# Reading an antibody interface on an archaeal YggU protein

The surface this binder covers has two neighbouring parts: a β-strand with its flanking loops, and a C-terminal helix with the short tail that follows it. They belong to the target, a putative ACR protein of the YggU family from Archaea. The binder is an antibody Fv with a heavy and a light chain. Every structure and binding outcome here is computed rather than measured.

Target sequence: MEAIMNALIRTGKKKFGLSFDSENELLIIEITENPEKGKANKEIIKELKKFFKSEIELVSGLKSKKKRIKISLPKQEVLNLLNNTN

Starting design: VH: EVQLVESGGGLEQPGGSLRLSCAGSGFDLSHNAMTWVRQAPGKGLEWVSSIRAGDSKTYYADSVKGRFTISRDNSKNTLYLQMNSLRAEDTAVYYCAKIKLIYYGGAIIVRIDVWGQGTTVTVSS VL: DIVMTQSPLSLPVTPGEPASISCRSSQSVQNSKGNNNLDWYLQKSGQSPQLLIYLASERFSGVPDRFSGSGSGTDFTLKISRVEAEDVGFYYCMQTLQRPFTFGQGTKLEIK

Co-folded model of the target and the binder:
Amino acid sequence: MEAIMNALIRTGKKKFGLSFDSENELLIIEITENPEKGKANKEIIKELKKFFKSEIELVSGLKSKKKRIKISLPKQEVLNLLNNTN
Amino acid sequence: EVQLVESGGGLEQPGGSLRLSCAGSGFDLSHNAMTWVRQAPGKGLEWVSSIRAGDSKTYYADSVKGRFTISRDNSKNTLYLQMNSLRAEDTAVYYCAKIKLIYYGGAIIVRIDVWGQGTTVTVSS
Amino acid sequence: DIVMTQSPLSLPVTPGEPASISCRSSQSVQNSKGNNNLDWYLQKSGQSPQLLIYLASERFSGVPDRFSGSGSGTDFTLKISRVEAEDVGFYYCMQTLQRPFTFGQGTKLEIK
Repeated sequence: MEAIMNALIRTGKKKFGLSFDSENELLIIEITENPEKGKANKEIIKELKKFFKSEIELVSGLKSKKKRIKISLPKQEVLNLLNNTN
Repeated sequence: EVQLVESGGGLEQPGGSLRLSCAGSGFDLSHNAMTWVRQAPGKGLEWVSSIRAGDSKTYYADSVKGRFTISRDNSKNTLYLQMNSLRAEDTAVYYCAKIKLIYYGGAIIVRIDVWGQGTTVTVSS
Repeated sequence: DIVMTQSPLSLPVTPGEPASISCRSSQSVQNSKGNNNLDWYLQKSGQSPQLLIYLASERFSGVPDRFSGSGSGTDFTLKISRVEAEDVGFYYCMQTLQRPFTFGQGTKLEIK
């Protein structure tokens, strides 16, 4: 099972950040890398793999701040991880 | 637009009960951790209770533990605070608020980014 | 419980001049990853609080850049580079490192 999530990328941050905009069903992804596209995409995939402990694929928007991301988990499990905390 | 509207405040005697409601709009309350924060007249802010998204685990300040119960009804997109065994020191404006969760630098952090207008509870003999 | 102490408690300021508010915690509010779990709120007269700064130094969406936060561990500062009339109100720091979440006692900023 897999989920496809829309994402908005924000650059120029001190640390990687991930949050969920439930109003728009949108991942907000804040990255540290220069907007040089290859480095930004590598950071996104690396950090999302750490958070979701799952395979991550950028489905569209490889050169855009608006991306679609495939997560190899059921959507409900993705939402649970985004909404549950310590 | 995200909004929170509290209701249910009023005047009660010590030992009485009230139930506060917080209606959410523009977002799914079940996907968000929620909190109650109160402010006694002329005083600062005091955290009262929180409920997590997902598993709905609850937390209480020691001053209200055992007397207050936080809950929500996802079908009504509404947060509640059941207040029992009221005391004079519970007199305050009660704010409902939405907690934002952010995975940042390898850890979860929280902040309160949306507040309701507040509802006033007065407990006096 | 982590006690949050603000100073000054009252801060009269001439419009256009800077303002600075200090917040000190009784123990570090830094988590194991080095994040400072310290937020700043403004409560204007007759209104509910609104978030200004989180993580000690990050401006919340829509907050003017004249607001800045700094500090680490136990000592934090909120600065307003040029105070405007709309900035009047009570300022609170809050720690979210551990429950119970706790606020400073508040600082009243007012125009003299």

Numbering runs sequentially along each chain, not by an antibody scheme. Binder residues are marked heavy or light, and unmarked residues belong to the target. Each candidate is built on the running best, initially the starting design.

## 1. Heavy Tyr103Asn

With heavy Tyr103Asn, predicted affinity for the target falls sharply. Heavy Tyr103, in CDR-H3, rests against the hydrophobic group of Phe16, Leu18 and Phe51, while its backbone hydrogen-bonds to that of Leu18 on the strand. With asparagine, the binder cannot be placed reliably on the target. A small polar amide is probably a poor replacement for a ring among these nonpolar side chains. The tyrosine stays.

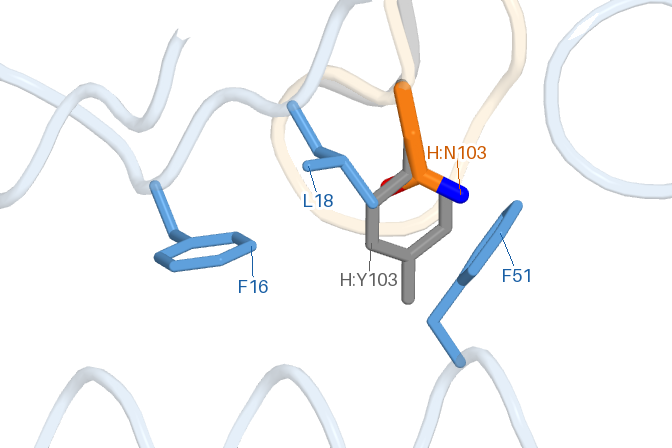
Heavy Tyr103Asn, with the old side chain in gray, the new one in orange, and target Phe16, Leu18 and Phe51 in blue. The close-ups each come from a single predicted structure, whose polar contacts are dashed; the text goes by what most predictions agree on, which may be fewer bonds.

## 2. Heavy Arg52Lys and Tyr104Arg

For heavy Arg52Lys with heavy Tyr104Arg, the predicted call is greatly reduced binding. In the running best, heavy Arg52 of CDR-H2 lies against the terminal Asn86, and heavy Tyr104 of CDR-H3 lies against Lys15. The candidate yields no trustworthy complex, so there are no new contacts to read, and this result alone cannot divide the blame. Neither substitution is kept.

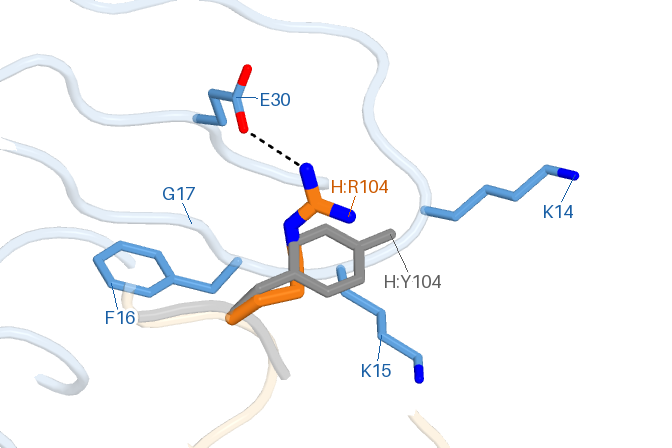
Heavy Tyr104Arg beside target Lys14, Lys15, Phe16, Gly17 and Glu30.

## 3. Heavy Leu101Phe and Tyr104Arg

Heavy Leu101Phe and Tyr104Arg are predicted to render the binder far less potent. In CDR-H3, heavy Leu101 touches Asn83 and Thr85, whereas the bulkier phenylalanine meets Asn84 and Thr85. Heavy Arg104 stays against Lys15 and adds a salt bridge to Glu30, but light Asn35 loses its hydrogen bond to Lys15. A new salt bridge need not mean a better interface, since pairing charges costs them some of their hydration. The pair is discarded.

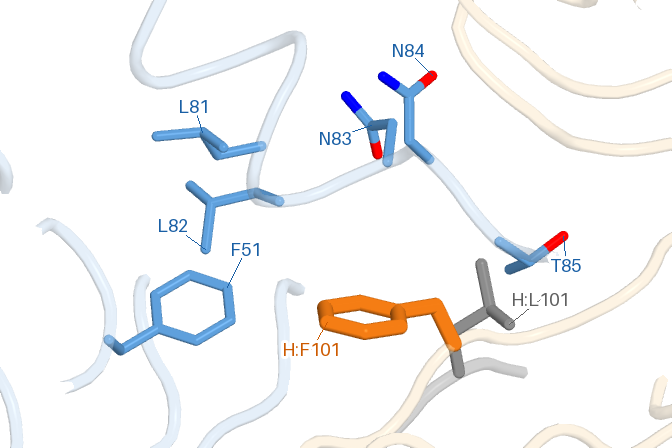
Heavy Leu101Phe with target Phe51 and the stretch from Leu81 to Thr85.

## 4. Heavy Gly54Leu, Tyr103Phe and Ile108Gly

When introduced together, heavy Gly54Leu, Tyr103Phe and Ile108Gly impair predicted binding. Heavy Gly54 in CDR-H2 only grazes Asn84, while leucine reaches Asn80 and Asn83 on the helix. Heavy Phe103 keeps the backbone bond to Leu18 and the contact with Phe51, but trades packing against Phe16 and Leu18 for Leu82. Glycine at heavy 108, in CDR-H3, gives up the contact with Thr85. The losses seem to outweigh the gains, which include a hydrogen bond from light Arg99 to the Asn86 backbone. The starting design stands.

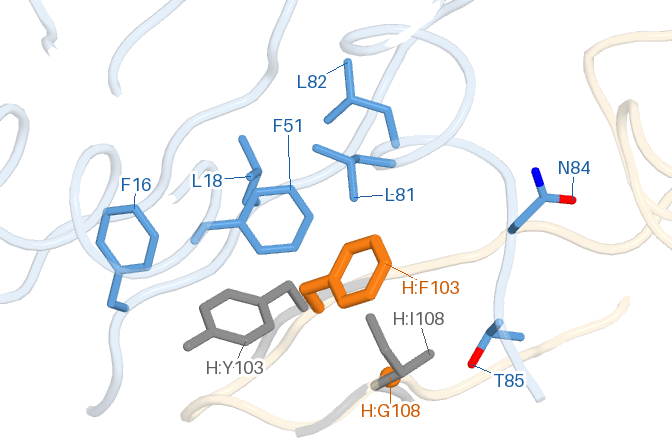
Heavy Tyr103Phe and Ile108Gly among target residues including Phe16, Leu18, Phe51, Leu82 and Thr85.

## 5. Heavy Tyr104Arg

In terms of predicted binding, heavy Tyr104Arg alone is a large step backward from the running best. The ring that lay along Lys15 is gone, and no dependable binding arrangement emerges. An aromatic face suits both the hydrocarbon stem and the charged tip of a lysine, whereas arginine may bring unwelcome positive charge near Lys14 and Lys15. The substitution is rejected, and it could by itself account for the declines in candidates 2 and 3.

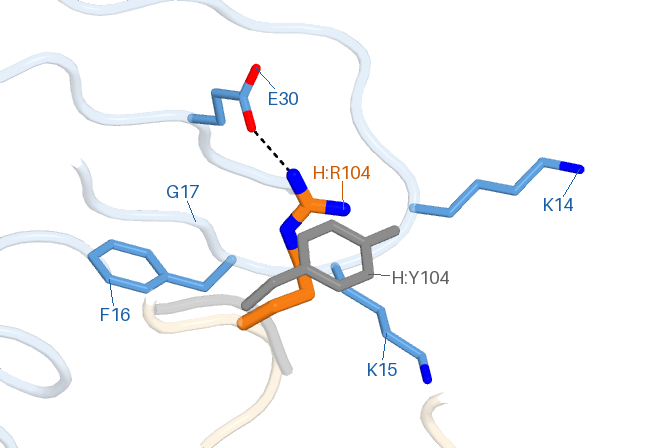
Heavy Tyr104Arg with target Lys14 through Gly17 and Glu30.

## 6. Heavy Ala53Asp and Asp55Leu, light Ser57Val

The bottom line on heavy Ala53Asp, heavy Asp55Leu and light Ser57Val is much poorer predicted binding. Beforehand, heavy Ala53 sits against Asn83, while heavy Asp55 merely brushes Asn84 and light Ser57, in CDR-L2, brushes Lys14. Afterwards the binder's placement is uncertain. Forcing a carboxylate into the alanine's close contact could be costly, but no substitution is isolated here, and all are dropped.

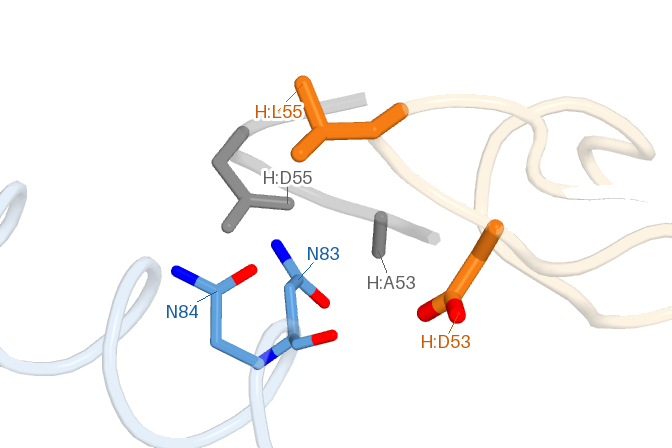
Heavy Ala53Asp and Asp55Leu near target Asn83 and Asn84.

## 7. Heavy Tyr104Arg and Ile108Thr

With heavy Tyr104Arg and Ile108Thr, affinity is expected to decrease. Heavy Arg104 pairs with Glu30 but leaves Lys15, which also loses its hydrogen bond from light Asn35. Heavy Thr108 does not maintain the isoleucine's contact with Thr85. Elsewhere, heavy His31 meets Leu79 and the heavy Ala53 backbone bonds to Asn84. The decline is milder than with the arginine alone, suggesting that the threonine helps in this setting, but the running best is unchanged.

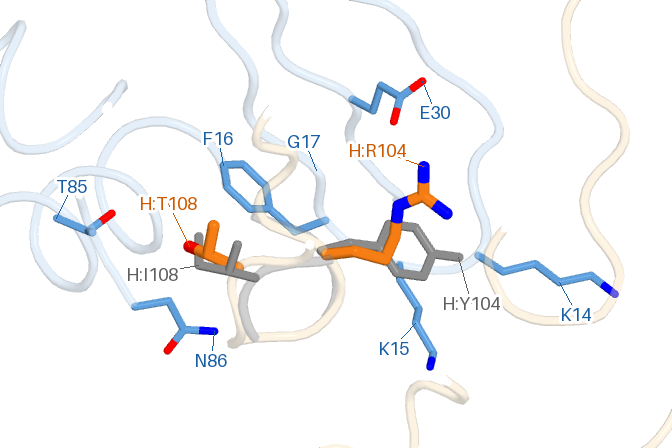
Heavy Tyr104Arg and Ile108Thr with target residues including Lys15, Glu30, Thr85 and Asn86.

## 8. Heavy Ser30Arg and Leu101Val

For heavy Ser30Arg with heavy Leu101Val, the predicted call is enhanced binding. Heavy Ser30 in CDR-H1 has no lasting contact, while the longer arginine just reaches Gln76. Heavy Val101 keeps the leucine's partners, Asn83 and Thr85, and adds Asn84. Thr85 exchanges heavy Ile108 for heavy Val110 and gains a hydrogen bond from light Arg99, and heavy His31 settles against Leu79. The compact valine may let the helix end fit more closely, although either substitution could be responsible. Both enter the new running best.

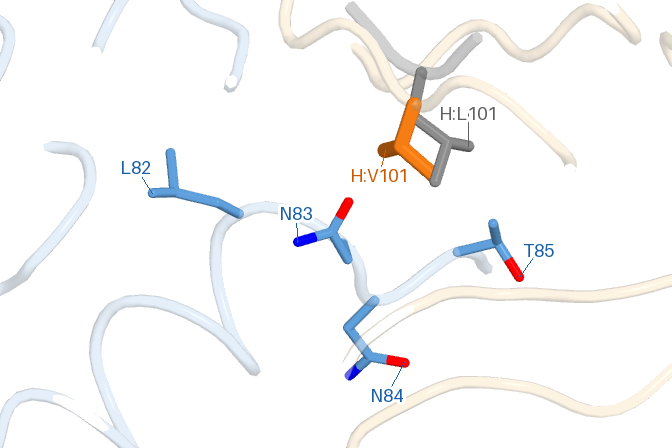
Heavy Leu101Val beside target Leu82, Asn83, Asn84 and Thr85.

## 9. Heavy Arg30Thr, Ala53Ser and Tyr103Phe

Heavy Arg30Thr, Ala53Ser and Tyr103Phe are predicted to make the binder less potent. Heavy Thr30 no longer reaches Gln76. Heavy Ser53 replaces packing against Asn83 with a hydrogen bond to its backbone, and heavy Arg52 loses a bond to the Thr85 backbone. As in candidate 4, heavy Phe103 holds Phe51 and the strand hydrogen bond but stops packing against Phe16 and Leu18. The repetition hints that the tyrosine hydroxyl helps position the ring, though both candidates carry other changes. None of these is retained.

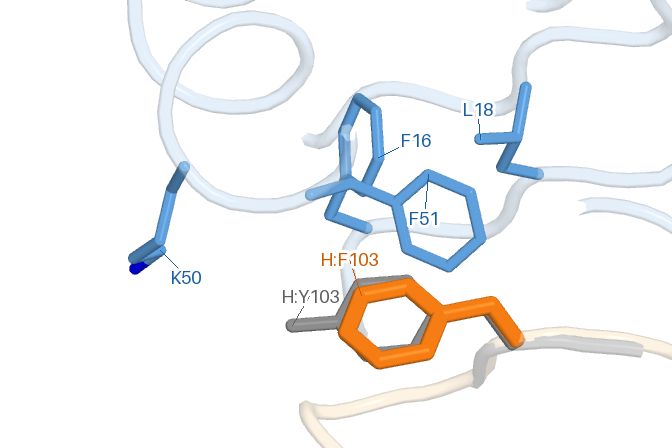
Heavy Tyr103Phe with target Phe16, Leu18, Lys50 and Phe51.

## 10. Heavy Asn32Phe, Gly54Phe and Ile108Thr

When introduced into this binder, heavy Asn32Phe, Gly54Phe and Ile108Thr improve predicted binding. In the running best, heavy Asn32 only skims Asn83 and heavy Gly54 skims Asn80. Now heavy Phe32 spans Ser22 and Asn83, and heavy Phe54 lies across Gln76, Leu79 and Asn80 on one face of the helix.

Heavy 108 goes from resting on Asn86 to a glancing contact with Asn84. Heavy Ala53 leaves Asn83, and Thr85 loses heavy Val101 and light Arg99. The surface covered by the new rings plausibly outweighs these losses, but the credit belongs to the set, which is carried forward whole.

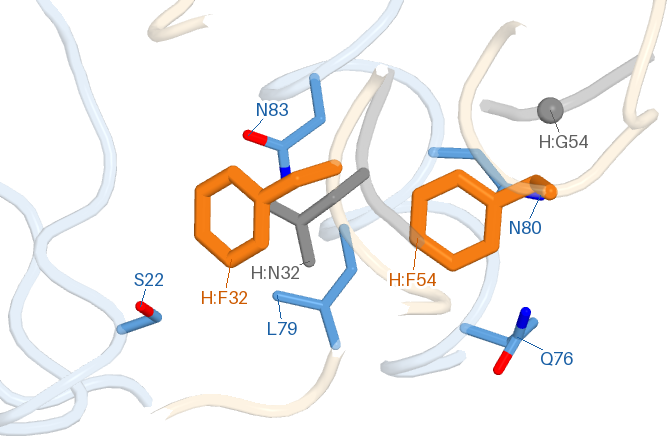
Heavy Gly54Phe and Asn32Phe with target Ser22, Gln76, Leu79, Asn80 and Asn83.

## 11. Heavy Phe54Gly and Val101Phe

In terms of computed binding, heavy Phe54Gly with heavy Val101Phe is a major step backward. Glycine abandons the broad helix contact, leaving faint touches on Asn80 and Asn84. Heavy Phe101 extends from the valine's partner, Asn83, to Asn84 and Thr85, yet heavy Arg52 and light Arg99 lose their hydrogen bonds to the tail's backbone. Uncovering the helix and crowding the tail may both contribute. Candidate 10 remains the running best.

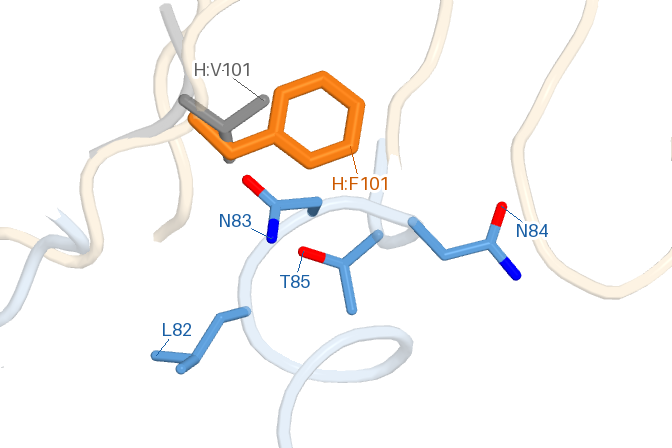
Heavy Val101Phe next to target Leu82 through Thr85.

## 12. Heavy Tyr104Leu and Gly105Arg, light Asn35Gln

The bottom line on heavy Tyr104Leu, heavy Gly105Arg and light Asn35Gln is far poorer modelled binding. The original residues all hold the loop before the strand: heavy Tyr104 lies on Lys15, heavy Gly105 bonds backbone to backbone with Phe16, and light Asn35 in CDR-L1 hydrogen-bonds to Lys15. With them replaced, no convincing complex forms. Losing the ring, or adding bulk where glycine allows a close approach, could explain this. The set is rejected.

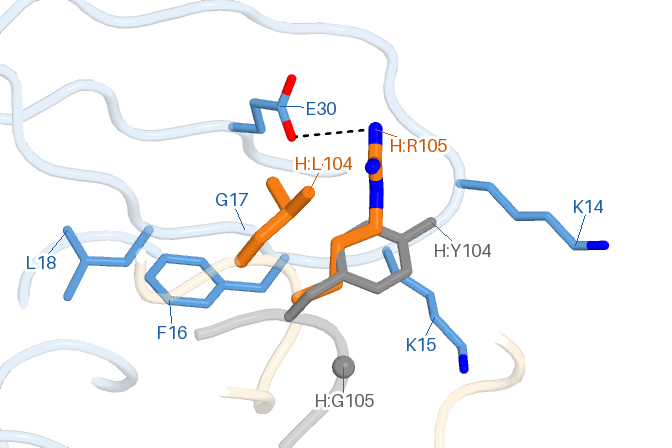
Heavy Tyr104Leu and Gly105Arg with target Lys14 through Leu18 and Glu30.

## 13. Heavy Phe54Tyr

With heavy Phe54Tyr, affinity is expected to stay about the same. The ring keeps Leu79 and Asn80, releases Gln76 and gains a hydrogen bond to Asn83. New contacts form along Asn84 and Thr85, while heavy His31 leaves Leu79 and heavy Glu1 loses its backbone bond to Glu23. These exchanges apparently balance, so either ring serves here. Phenylalanine stays.

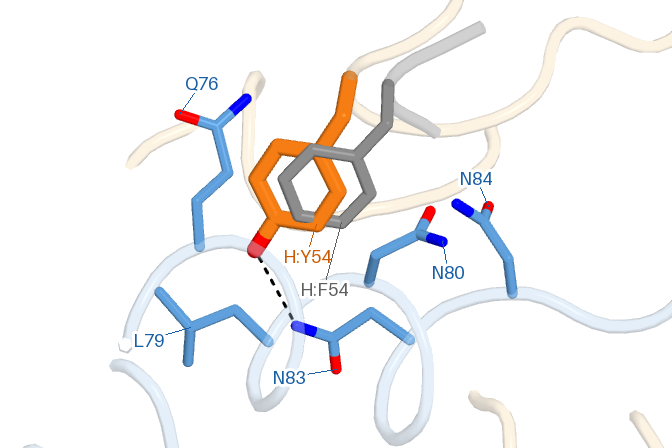
Heavy Phe54Tyr beside target Gln76, Leu79, Asn80, Asn83 and Asn84.

## 14. Light Asn35Ser and Arg99Gly

For light Asn35Ser with light Arg99Gly, the predicted call is essentially unchanged binding. The shorter serine hardly reaches Lys15, losing the asparagine's hydrogen bond, and glycine in CDR-L3 removes the bond to the Asn86 backbone. Heavy Arg52 also loses its bond to Thr85, and heavy Phe54 its contact with Gln76. The light-chain bonds appear to add little, perhaps because water readily replaces them. The running best is kept.

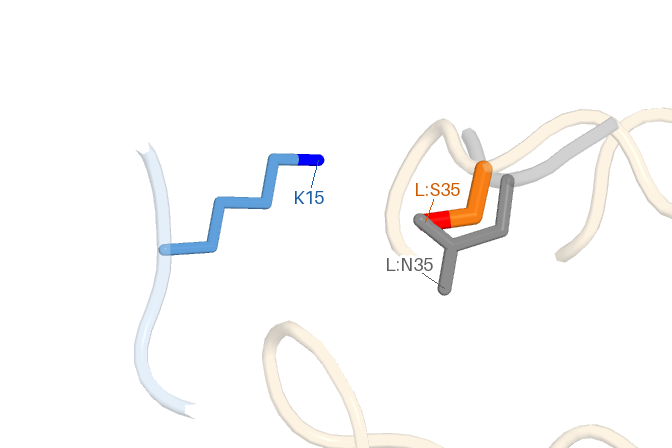
Light Asn35Ser beside target Lys15.

## 15. Heavy His31Glu

Heavy His31Glu is predicted to render the binder more potent. Its own contacts do not explain why, since both residues lie against Leu79 and bond to Asn83 through their backbone. The changes are elsewhere: heavy Arg30 now hydrogen-bonds to Gln76, heavy Arg52 meets Asn84, the bond to Glu23 passes from heavy Glu1 to heavy Val2, and light Arg99 releases Asn86. The glutamate might help orient its arginine neighbour. This candidate becomes the running best.

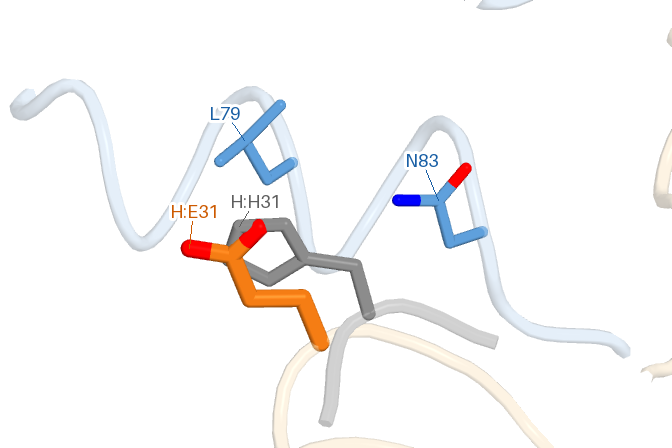
Heavy His31Glu with target Leu79 and Asn83.

## 16. Heavy Tyr103Leu

When introduced alone, heavy Tyr103Leu severely impairs predicted binding. Leucine still touches Phe16, Leu18 and Phe51 and keeps the backbone bond to Leu18, so the contact partners offer no explanation. Taken with the asparagine and phenylalanine variants, the result suggests that hydrophobicity is not enough, and that the flat shape and full reach of tyrosine matter. The tyrosine is retained.

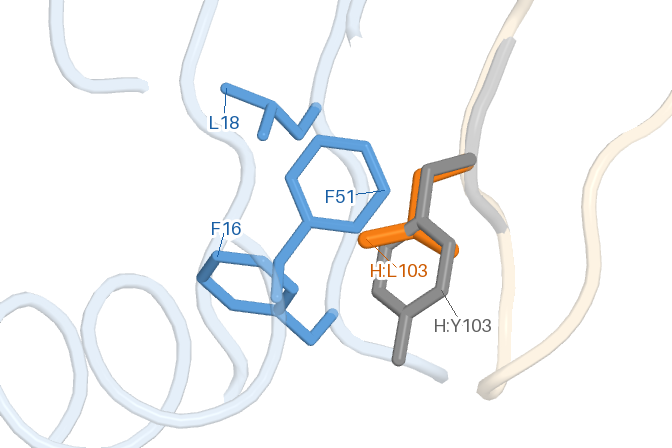
Heavy Tyr103Leu among target Phe16, Leu18 and Phe51.

## 17. Heavy Phe54Tyr and Tyr104Trp

In terms of predicted binding, heavy Phe54Tyr with heavy Tyr104Trp falls far behind the running best. Heavy Tyr54 keeps Gln76, Leu79 and Asn80, and heavy Trp104 touches Gly17 as well as Lys15. However, CDR-H1 loosens: heavy Arg30 loses Gln76, heavy Glu31 loses Leu79 and heavy Phe32 loses Phe20. Heavy Phe54Tyr is neutral in candidate 13, making the bulky tryptophan the likelier cause, although that comparison lacks heavy Glu31. Neither substitution is adopted.

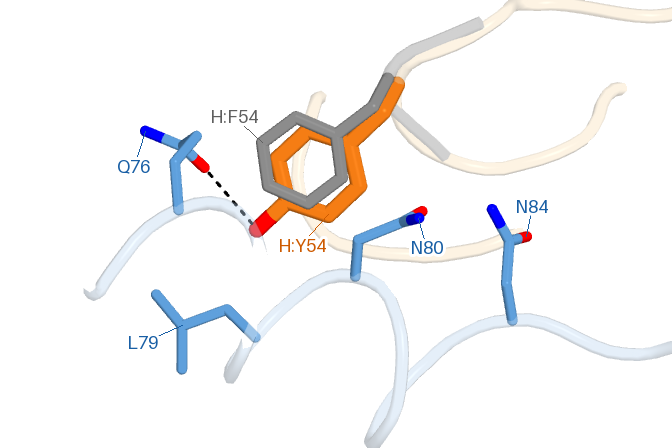
Heavy Phe54Tyr with target Gln76, Leu79, Asn80 and Asn84.

## What this target wants from a binder

The overall best is candidate 15, whose confidently modelled interface is predicted to bind far better than that of the starting design. It carries heavy Ser30Arg, His31Glu, Asn32Phe, Gly54Phe, Leu101Val and Ile108Thr, with the light chain unchanged.

Final design: VH: EVQLVESGGGLEQPGGSLRLSCAGSGFDLREFAMTWVRQAPGKGLEWVSSIRAFDSKTYYADSVKGRFTISRDNSKNTLYLQMNSLRAEDTAVYYCAKIKVIYYGGATIVRIDVWGQGTTVTVSS VL: DIVMTQSPLSLPVTPGEPASISCRSSQSVQNSKGNNNLDWYLQKSGQSPQLLIYLASERFSGVPDRFSGSGSGTDFTLKISRVEAEDVGFYYCMQTLQRPFTFGQGTKLEIK

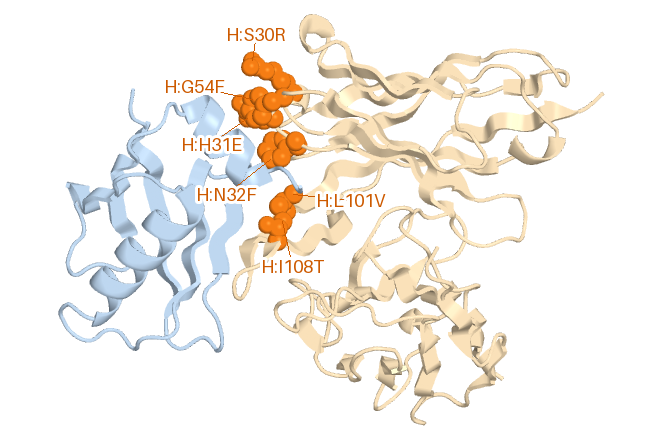
The whole final complex, with the target pale blue, the binder pale orange and side chains that differ from the start as orange spheres.

Along the strand, the predictions favor preserving the CDR-H3 anchor: heavy Tyr103 against Phe16, Leu18 and Phe51, heavy Tyr104 along Lys15, and heavy Gly105 paired with the Phe16 backbone. Heavy Lys100 also bonds to the Phe20 backbone, though no candidate tests it.

Toward the helix, they favor an aromatic ring at heavy 54 over Leu79 and Asn80, phenylalanine at heavy 32 bridging strand and helix, and glutamate at heavy 31 beside an arginine at heavy 30 that reaches Gln76. Near the tail, they favor compact valine at heavy 101 and threonine at heavy 108. Of these, only the glutamate enters as a single substitution, so the others are supported mainly as groups. The hydrogen bonds from light 35 and 99 appear dispensable.

The predictions disfavor asparagine or leucine at heavy 103 and arginine at heavy 104, even when it reaches Glu30. Phenylalanine at heavy 101 or 103, and leucine or tryptophan at heavy 104, also deserve caution, as they appear only in combinations predicted to bind less well.